Engineer: A methionine on a loop of ribosome-binding factor A from Clostridia stands out at this site, beside a strand flanked by helices with many charged residues. I have a 64-residue minibinder for it.

The target sequence is: MKIRSFMAKYRLQRINDEIVREMTRILRQVKDPRVTSYMTVVTGCDISPDFKYAKIYYSFLDPADETEAALIRAEIKKGLISAHGFIRRELAAGLNLRVTPELTFVADTSAEYGSHVDAVLKQIKAEDEARPKPAADEAEPAE

The starting binder is: DYMLDYLAEMFFRRLGLSPEQQKRFRKIVESRYPAYYHHGRLSSRERFRAALRLVAEAYKVIRQ

The two are predicted to dock like this:
């Protein structure tokens, strides 16, 4: 591998990580209820070598079976697409790139975290279902 | 760590933790942080996994 090629690959990886950090900050500001209704996270990024396009991998942490999960992923994607202009503007302000990539949102269904994390999240869901629903209104608006 | 902060705040809101529970949560996170993170560069996916595991374990301790 040539030194120049190795440094370019390394730079792309660092840019991907910077984009994920910025996307995490920006997610706090997205107001679309299709995003804010779930524990939405950005887990990764894959920027094209020419920096024109970036795949933004997203997921959610709310407990859900397979059918629910598919519906939730579709809802979140619609919310992210609806907020695309805002997200891209915020990304442009926060990045040190000459151009801001066009964003594509891709659901991340990989099981990259451990099974004991899944057990804790499932226990939370089970406890929520066992409790009477509180009469409290929805928690305060996100933000 | 940006991901750890994000996930912690998300858990606080989703679970309705009291200020006291949040303070205890943060103390647990601070004490256990070295076991879940290593020096140097974590990829975004490694950082997400570490942050999620730590937040989940801190929540488990609070629930005991």
């Amino acid at each position: 591998m040539k030194i120049r090629s190795f440094m370019a690959k390394y730079r792309l990886q660092r840019i991907n990580d910077e984009i994920v950090r910025e996307m995490t900050r920006i997610l706090r500001q997205v107001k679309d209820p299709r995003v804010t209704s779930y524990m939405t996270v950005v887990t990764g990024c894959d920027i094209s070598p020419d920096f024109k396009y970036a795949k933004i991998y997203y997921s959610f942490l709310d407990p859900a079976d397979e059918t629910e999960a598919a519906l939730i992923r579709a809802e979140i994607k619609k919310g992210l697409i609806s907020a695309h202009g805002f997200i891209r503007r915020e990304l442009a302000a926060g990045l040190n790139l000459r151009v801001t990539p066009e964003l594509t949102f891709v659901a991340d269904t990989s099981a990259e975290y451990g099974s004991h994390v899944d057990a804790v999240l499932k226990q939370i869901k089970a406890e929520d279902e066992a409790r009477p629903k509180p009469a409290a209104d929805e928690a305060e608006p996100a933000e | 760590d940006y991901m750890l902060d994000y996930l912690a705040e998300m858990f606080f809101r989703r679970l309705g933790l009291s200020p006291e529970q949040q303070k205890r949560f943060r103390k647990i996170v601070e004490s256990r942080y070295p076991a879940y993170y290593h020096h140097g560069r974590l990829s975004s996916r490694e950082r997400f996994r570490a942050a999620l595991r730590l937040v989940a374990e801190a929540y488990k301790v609070i629930r005991q």

Analyst: The structures and binding outcomes here are all computed, not measured. Substitutions always refer to the binder, and the partners they touch belong to the target. Each candidate is compared with the parent sequence, the best design so far.

Engineer: What happens with Ser44Ala+Arg49Glu+Ala51Gly+Arg53Lys? In helix 3, Ser44 hydrogen-bonds to Asp17 and touches Val20, while Arg49 engages Glu112 and Tyr113. Arg53 grazes His116 and Val117, and Ala51 has no steady partner.

Analyst: Predicted binding is weaker. The binder shifts, and of the new residues only Glu49 reaches the target, brushing His116. Putting an acid near the target's Glu112 may hurt, as may a helix-loosening glycine, but these effects cannot be separated.

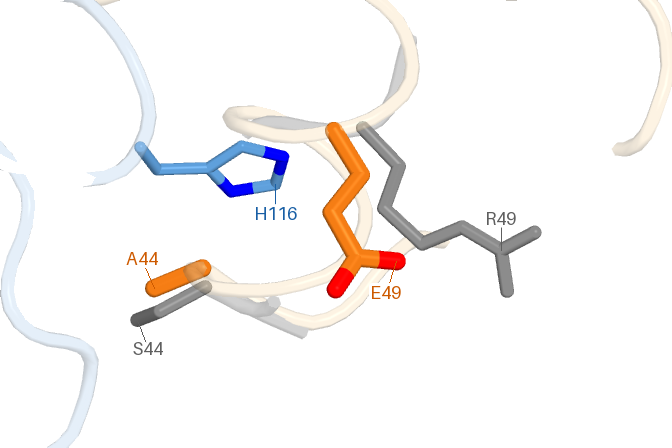
Ser44Ala and Arg49Glu near target His116, with the old binder overlaid on the new pose; old side chains are gray, new ones orange and target residues blue. In every panel, a dashed line is a polar contact in that particular model; some don't hold up in repeat predictions, and the text doesn't count them.

Engineer: How about Phe11His? This helix 1 ring rests against Met39 and Leu121.

Analyst: It makes predicted binding much weaker, and the complex cannot be modelled reliably. Histidine is smaller and more polar, probably a poor match for those two greasy side chains.

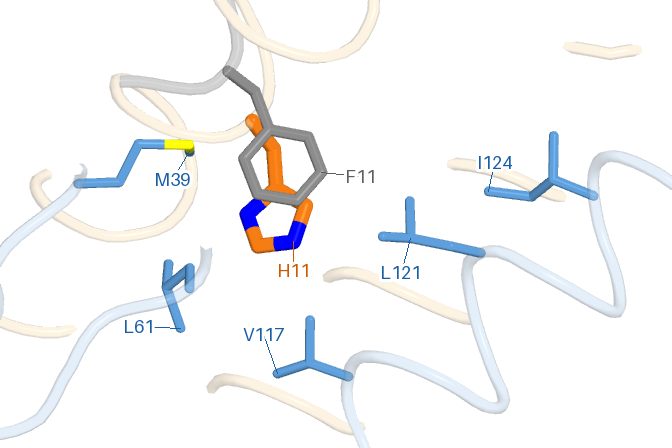
Phe11His with target Met39, Leu61, Val117, Leu121 and Ile124.

Engineer: And Met10Phe+Ser43Lys+Ser44Tyr+Arg49Tyr? Met10 touches Met39, the loop residue Ser43 skims Asp17, Ser44 bonds to Asp17, and Arg49 meets Glu112 and Tyr113.

Analyst: The prediction is for weaker binding. Phe10 reaches further hydrophobic residues, Tyr44 moves to Val41, Thr43 and Tyr113, and Tyr49 bonds to His116. But the binder shifts, and its Tyr6 leaves the target's Thr24 and Arg28. The added rings may displace more than they contribute.

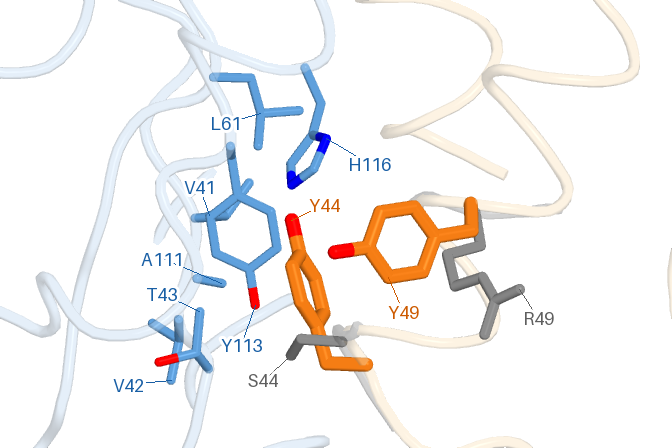
Ser44Tyr and Arg49Tyr near target Val41, Thr43, Tyr113 and His116, with the old binder overlaid on the new pose.

Engineer: What does Asp5Tyr do? Asp5, in helix 1, only grazes Arg28.

Analyst: Predicted binding becomes far weaker, with no dependable placement of the binder. So light a contact hardly explains that, though an acid near the target's Arg28 could offer useful charge attraction.

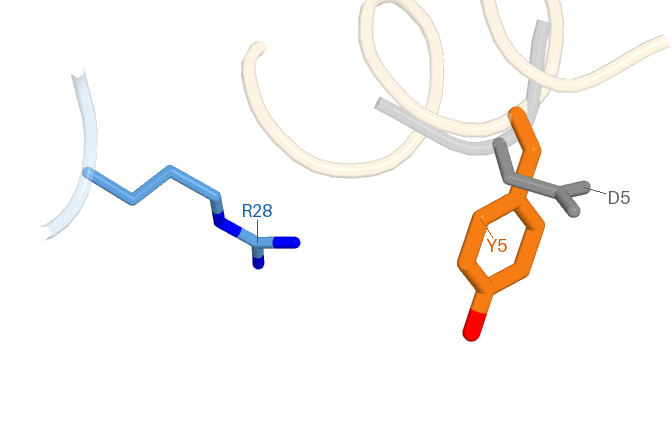
Asp5Tyr beside target Arg28.

Engineer: What about Leu15Tyr, where the helix 1 leucine leans on Ile124?

Analyst: Predicted binding is stronger, and this becomes the parent sequence. Tyr15 makes only glancing contact with Met39 and Leu121, so its own contacts do not account for the gain.

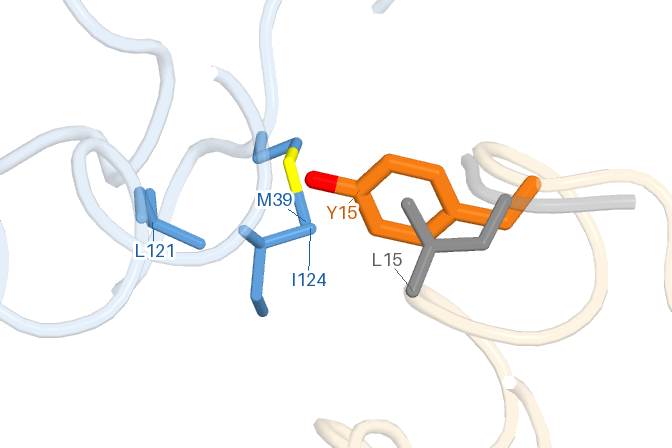
Leu15Tyr with target Met39, Leu121 and Ile124.

Engineer: With Tyr15 carried forward, what about Tyr6Met+Phe11Leu+Leu42Met+Phe48Leu? Tyr6, in helix 1, lies against Thr24, Leu27, Arg28 and Val41 and hydrogen-bonds to the Thr40 backbone. Phe11 touches Met39 and Leu121, and Leu42 skims Asp17. Phe48, in helix 3, covers Val41, Thr43, Leu61 and Tyr113.

Analyst: This candidate has much weaker predicted binding. Met6 keeps only Thr24 and Val41, Leu11 scarcely reaches Met39, Met42 loses touch, and Leu48 gives up Val41 and Leu61. Aliphatic side chains apparently cover less of this surface than the rings do, though no single substitution can be blamed.

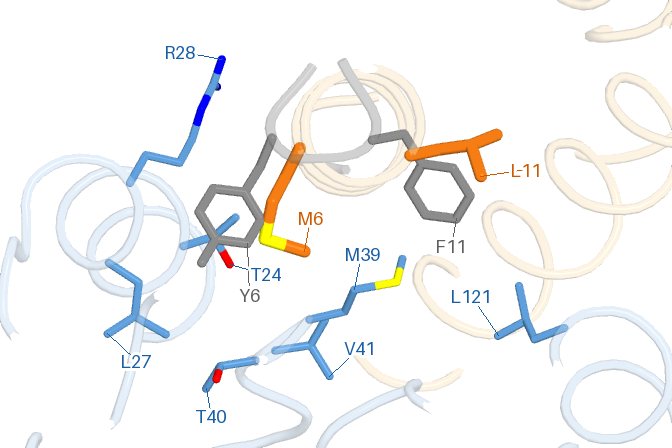
Tyr6Met and Phe11Leu near target Thr24, Leu27, Arg28, Met39, Thr40, Val41 and Leu121.

Engineer: Consider Phe11Gly+Arg14Gly+Arg45Lys+Arg63Gln. Phe11 and Arg14 both touch Met39. In helix 3, Arg45 meets Tyr57 and forms a salt bridge with Asp108, while Arg63 pairs with Glu127 and Asp128.

Analyst: Far weaker binding is predicted, and the binder's position is uncertain. The glycines strip away the side chains facing Met39 and may destabilize helix 1, while glutamine cannot form salt bridges. Any of these could contribute.

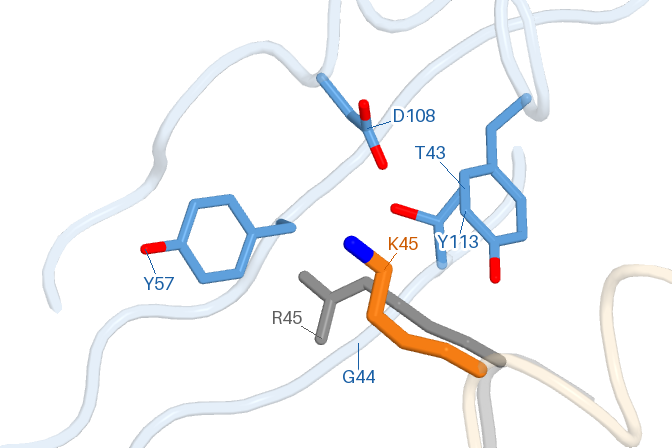
Arg45Lys near target Thr43, Gly44, Tyr57, Asp108 and Tyr113.

Engineer: How does Tyr2Trp+Arg45Tyr+Phe48Val+Arg53Thr fare? Tyr2, at the start of helix 1, rests on Val20, Arg21 and Thr24. Arg45 pairs with Asp108, Phe48 covers the strand at Val41 and Thr43, and Arg53 brushes His116.

Analyst: Its predicted binding is much weaker, with no trustworthy arrangement to inspect. Tyrosine lacks the charge that suits the target's Asp108, and valine is probably too short to replace the phenylalanine.

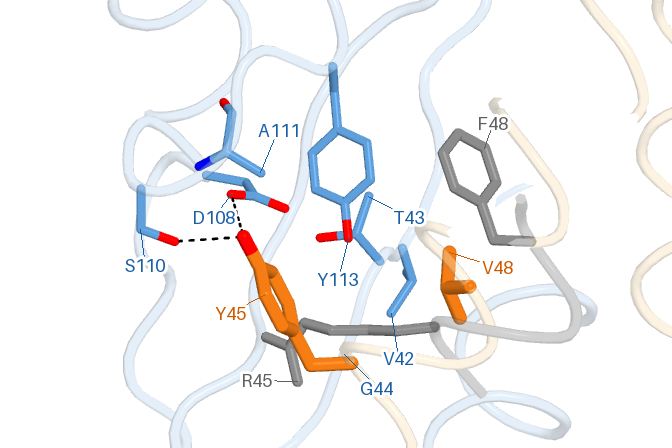
Arg45Tyr and Phe48Val near target Thr43, Gly44, Asp108 and Tyr113.

Engineer: And Tyr2Phe+Leu42Val+Phe48Leu+Arg63Tyr? Tyr2 touches Val20, Arg21 and Thr24, Leu42 skims Asp17, Phe48 covers the strand, and Arg63 pairs with Glu127 and Asp128.

Analyst: Together they leave predicted binding far weaker. Phe2 moves to Arg21 and Arg25, Val42 still skims Asp17, Leu48 again misses Val41 and Leu61, and Tyr63 has no steady partner. Reduced hydrophobic coverage and lost salt bridges are plausible causes.

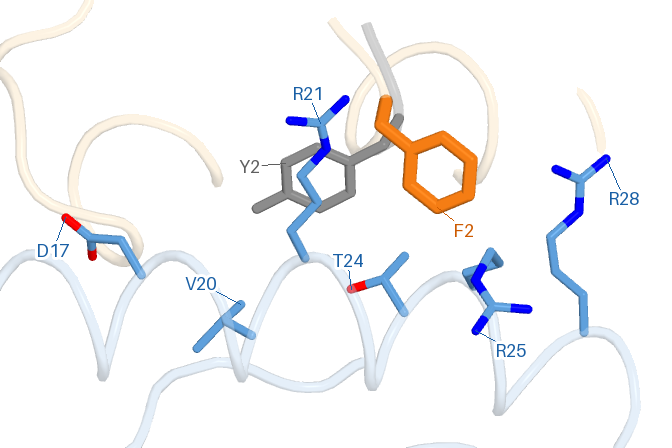
Tyr2Phe near target Val20, Arg21, Thr24 and Arg25.

Engineer: What of Tyr6Arg+Arg45Tyr+Ala56Pro+Lys60Ile? Tyr6 sits between Leu27, Arg28 and Val41, and Arg45 pairs with Asp108. Further along helix 3, Ala56 grazes Val120, and Lys60 grazes Gln123 and Ile124.

Analyst: Predicted binding is much weaker, and no reliable complex emerges. Proline could kink helix 3, and Arg6 would bring positive charge close to the target's Arg28.

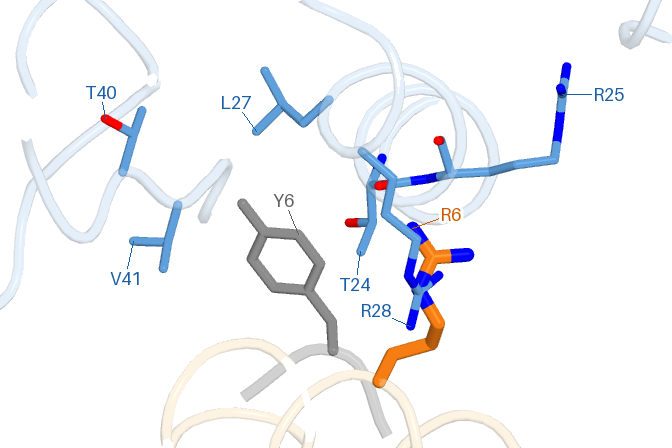
Tyr6Arg near target Thr24, Leu27, Arg28 and Val41, with the variant overlaid on the earlier pose.

Engineer: What does Ser43Lys do alone? The loop serine just brushes Asp17.

Analyst: Binding is predicted to be weaker. Lys43 lies against Gln13 and forms no salt bridge with Asp17. The contacts leave the loss unexplained, although serine just before a helix often stabilizes its first turn.

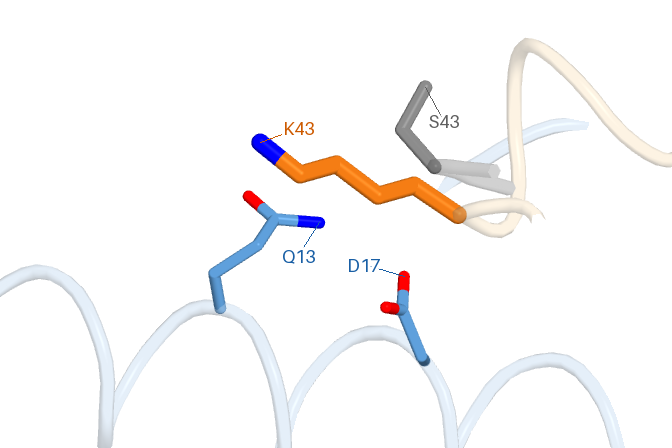
Ser43Lys with target Gln13 and Asp17.

Engineer: How about Tyr6Phe+Arg14Thr+Arg41Gln+Leu42Val? Tyr6 bonds to the Thr40 backbone, and Arg14 touches Met39. In the loop, Arg41 pairs with Asp17 but sits near the target's own Arg14, while Leu42 skims Asp17.

Analyst: This gives weaker predicted binding. Phe6 retains Thr24, Arg28 and Val41 but loses Leu27 and, lacking a hydroxyl, the hydrogen bond. Thr14 still touches Met39, while Gln41 and Val42 merely graze Gln13. The missing polar interactions may share responsibility.

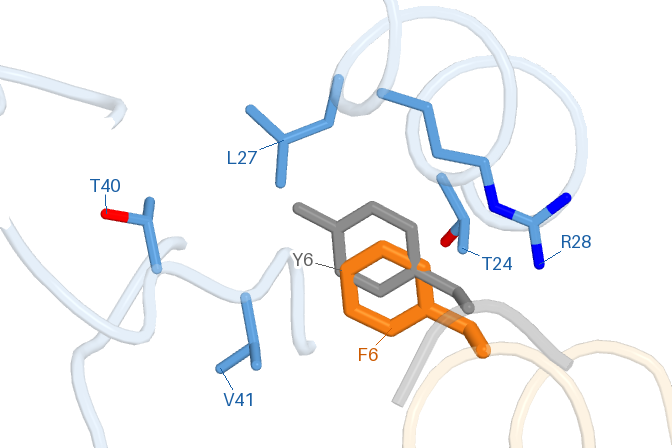
Tyr6Phe with target Thr24, Leu27, Arg28, Thr40 and Val41.

Engineer: And Met10Leu+Arg14Lys+Arg41Tyr+Ser44Ala? Met10 and Arg14 touch Met39. Arg41 pairs with Asp17 near the target's Arg14, and Ser44 touches Val20 and bonds to Asp17 through side chain and backbone.

Analyst: Stronger binding is predicted, so all four substitutions join Tyr15 in the parent sequence. Leu10 and Lys14 stay on Met39, and Lys14 forms a salt bridge with Asp62. Tyr41 hydrogen-bonds to Asp17, and Ala44 keeps the backbone bond and Val20. Holding Asp17 without a like charge near the target's Arg14 may help. No substitution is isolated, however, and Ser44Ala also appears in an earlier candidate with weaker predicted binding.

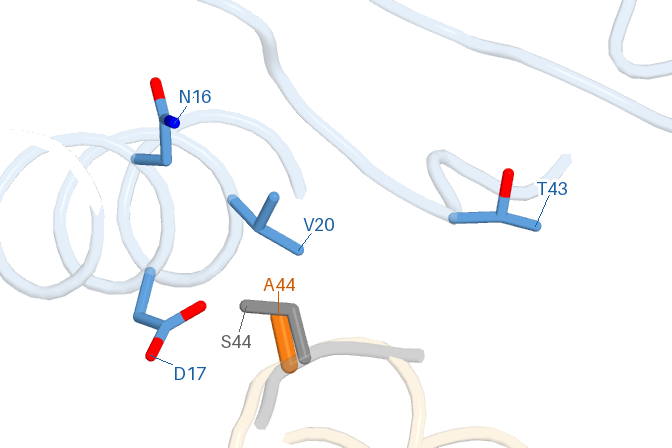
Ser44Ala with target Asn16, Asp17, Val20 and Thr43.

Engineer: From that parent sequence, what about Tyr6Arg+Glu9Asp+Leu42Lys+Arg49Tyr? Tyr6 and Glu9, in helix 1, both engage Arg28, the latter through a salt bridge. Leu42 skims Asp17, and Arg49 now only brushes Glu112 and Tyr113.

Analyst: Predicted binding turns much weaker. Arg6 keeps Thr24 and the Thr40 bond but faces the like charge of Arg28, which the shorter Asp9 scarcely reaches. Lys42 has no steady partner. Tyr49 engages Tyr113 and His116, but that probably cannot offset the poorer fit around the target's Arg28.

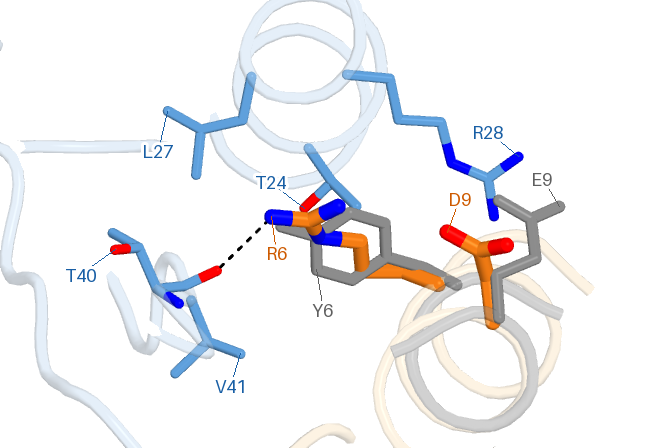
Tyr6Arg and Glu9Asp near target Thr24, Leu27, Arg28, Thr40 and Val41.

Engineer: What happens with Arg47Lys, at a helix 3 position with no steady partner?

Analyst: Predicted binding is essentially unchanged, and the parent sequence keeps Arg47. Lys47 comes near the like-charged Arg21, while the binder's Lys60 gains a hydrogen bond to Gln123. Preserving the charge at a peripheral position seems to matter little.

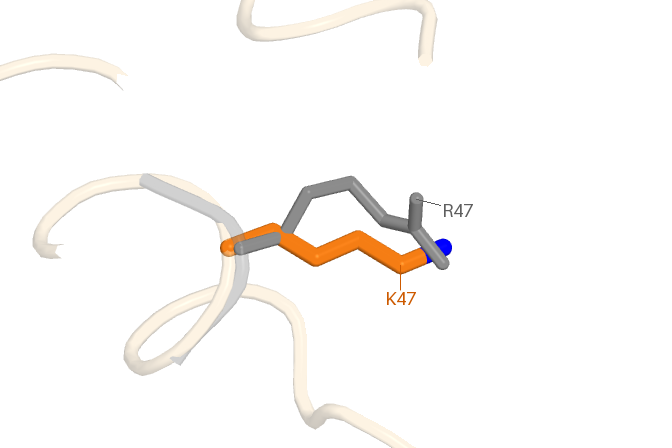
Arg47Lys, with no target residue close enough to be drawn.

Engineer: And Met3Gln? This helix 1 methionine lightly touches Val20, Thr24 and Val42.

Analyst: Here predicted binding is far weaker. Gln3 grazes only Val20. A polar amide may suit these valines poorly, or methionine may support the binder's own fold, since such faint contacts hardly explain so large a loss.

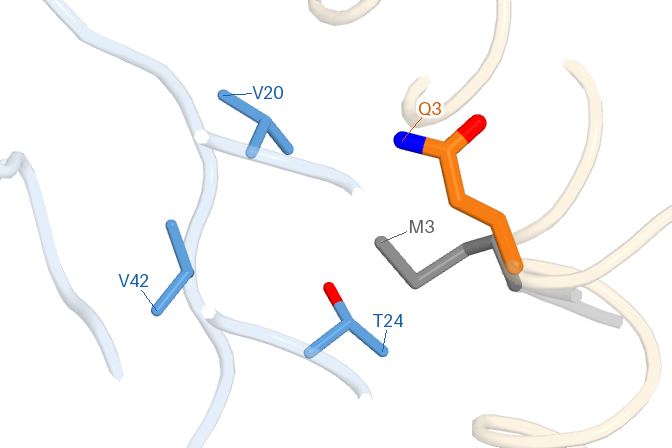
Met3Gln with target Val20, Thr24 and Val42.

Engineer: What about Tyr6His+Leu10Phe+Tyr41Arg+Ala44Ile? Tyr6 contacts Thr24, Leu27, Arg28, Thr40 and Val41, Leu10 touches Met39, and Tyr41 and Ala44 both bond to Asp17.

Analyst: The result is much weaker predicted binding. The binder shifts: His6 keeps the Thr40 bond but moves to Met39, Phe10 extends to Pro63 and Leu121, and neither Arg41 nor Ile44 holds Asp17. The salt bridge from binder Glu9 to target Arg28 also goes. Both candidates with bulkier residues at positions 10 and 44 shift, which suggests limited room.

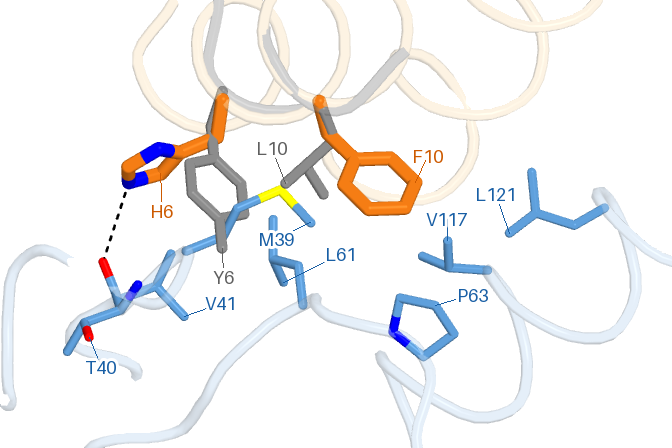
Tyr6His and Leu10Phe near target Met39, Thr40, Pro63 and Leu121, with the old binder overlaid on the new pose.

Engineer: Which design comes out best overall?

Analyst: The one carrying Met10Leu+Arg14Lys+Leu15Tyr+Arg41Tyr+Ser44Ala. Its predicted binding is far stronger than the starting binder's, and its interface is modelled with confidence.

Its sequence is: DYMLDYLAELFFRKYGLSPEQQKRFRKIVESRYPAYYHHGYLSARERFRAALRLVAEAYKVIRQ

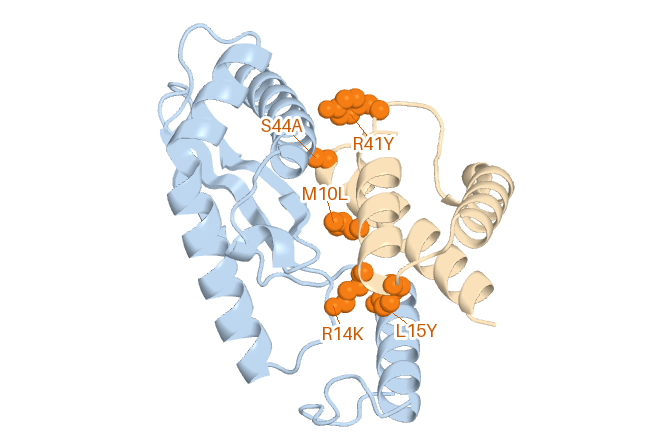
The final complex, with the target pale blue, the binder pale orange and the side chains that differ from the start as orange spheres.

Engineer: So what does this target want from a binder?

Analyst: The predictions favor a hydrophobic, partly aromatic center with matched charges around it. Binder Tyr6 fits between the target's helix and strand and bonds to the Thr40 backbone, with Tyr2 nearby on Arg21 and Thr24. Phe48 covers the target's Val41 and Thr43. Every candidate replacing these rings has weaker predicted binding, though always alongside other substitutions. Binder Leu10, Phe11 and Lys14 gather around the target's Met39, while Leu52, Ala56 and Tyr59 follow its helix from Val117 to Ile124. Single substitutions support phenylalanine at binder position 11, methionine at 3, aspartate at 5, tyrosine at 15 and serine at 43.

At the rim, the predictions favor binder Glu9 opposite Arg28, Lys14 opposite Asp62, Arg45 opposite Asp108, and Arg63 opposite Glu127 and Asp128. The target's Asp17 is well served by Tyr41 together with the backbone of a small residue at 44. They argue against shrinking the central rings, making positions 3 or 11 polar, placing positive charge beside the target's Arg28, adding bulk at both 10 and 44, and putting glycine or proline into the contact helices.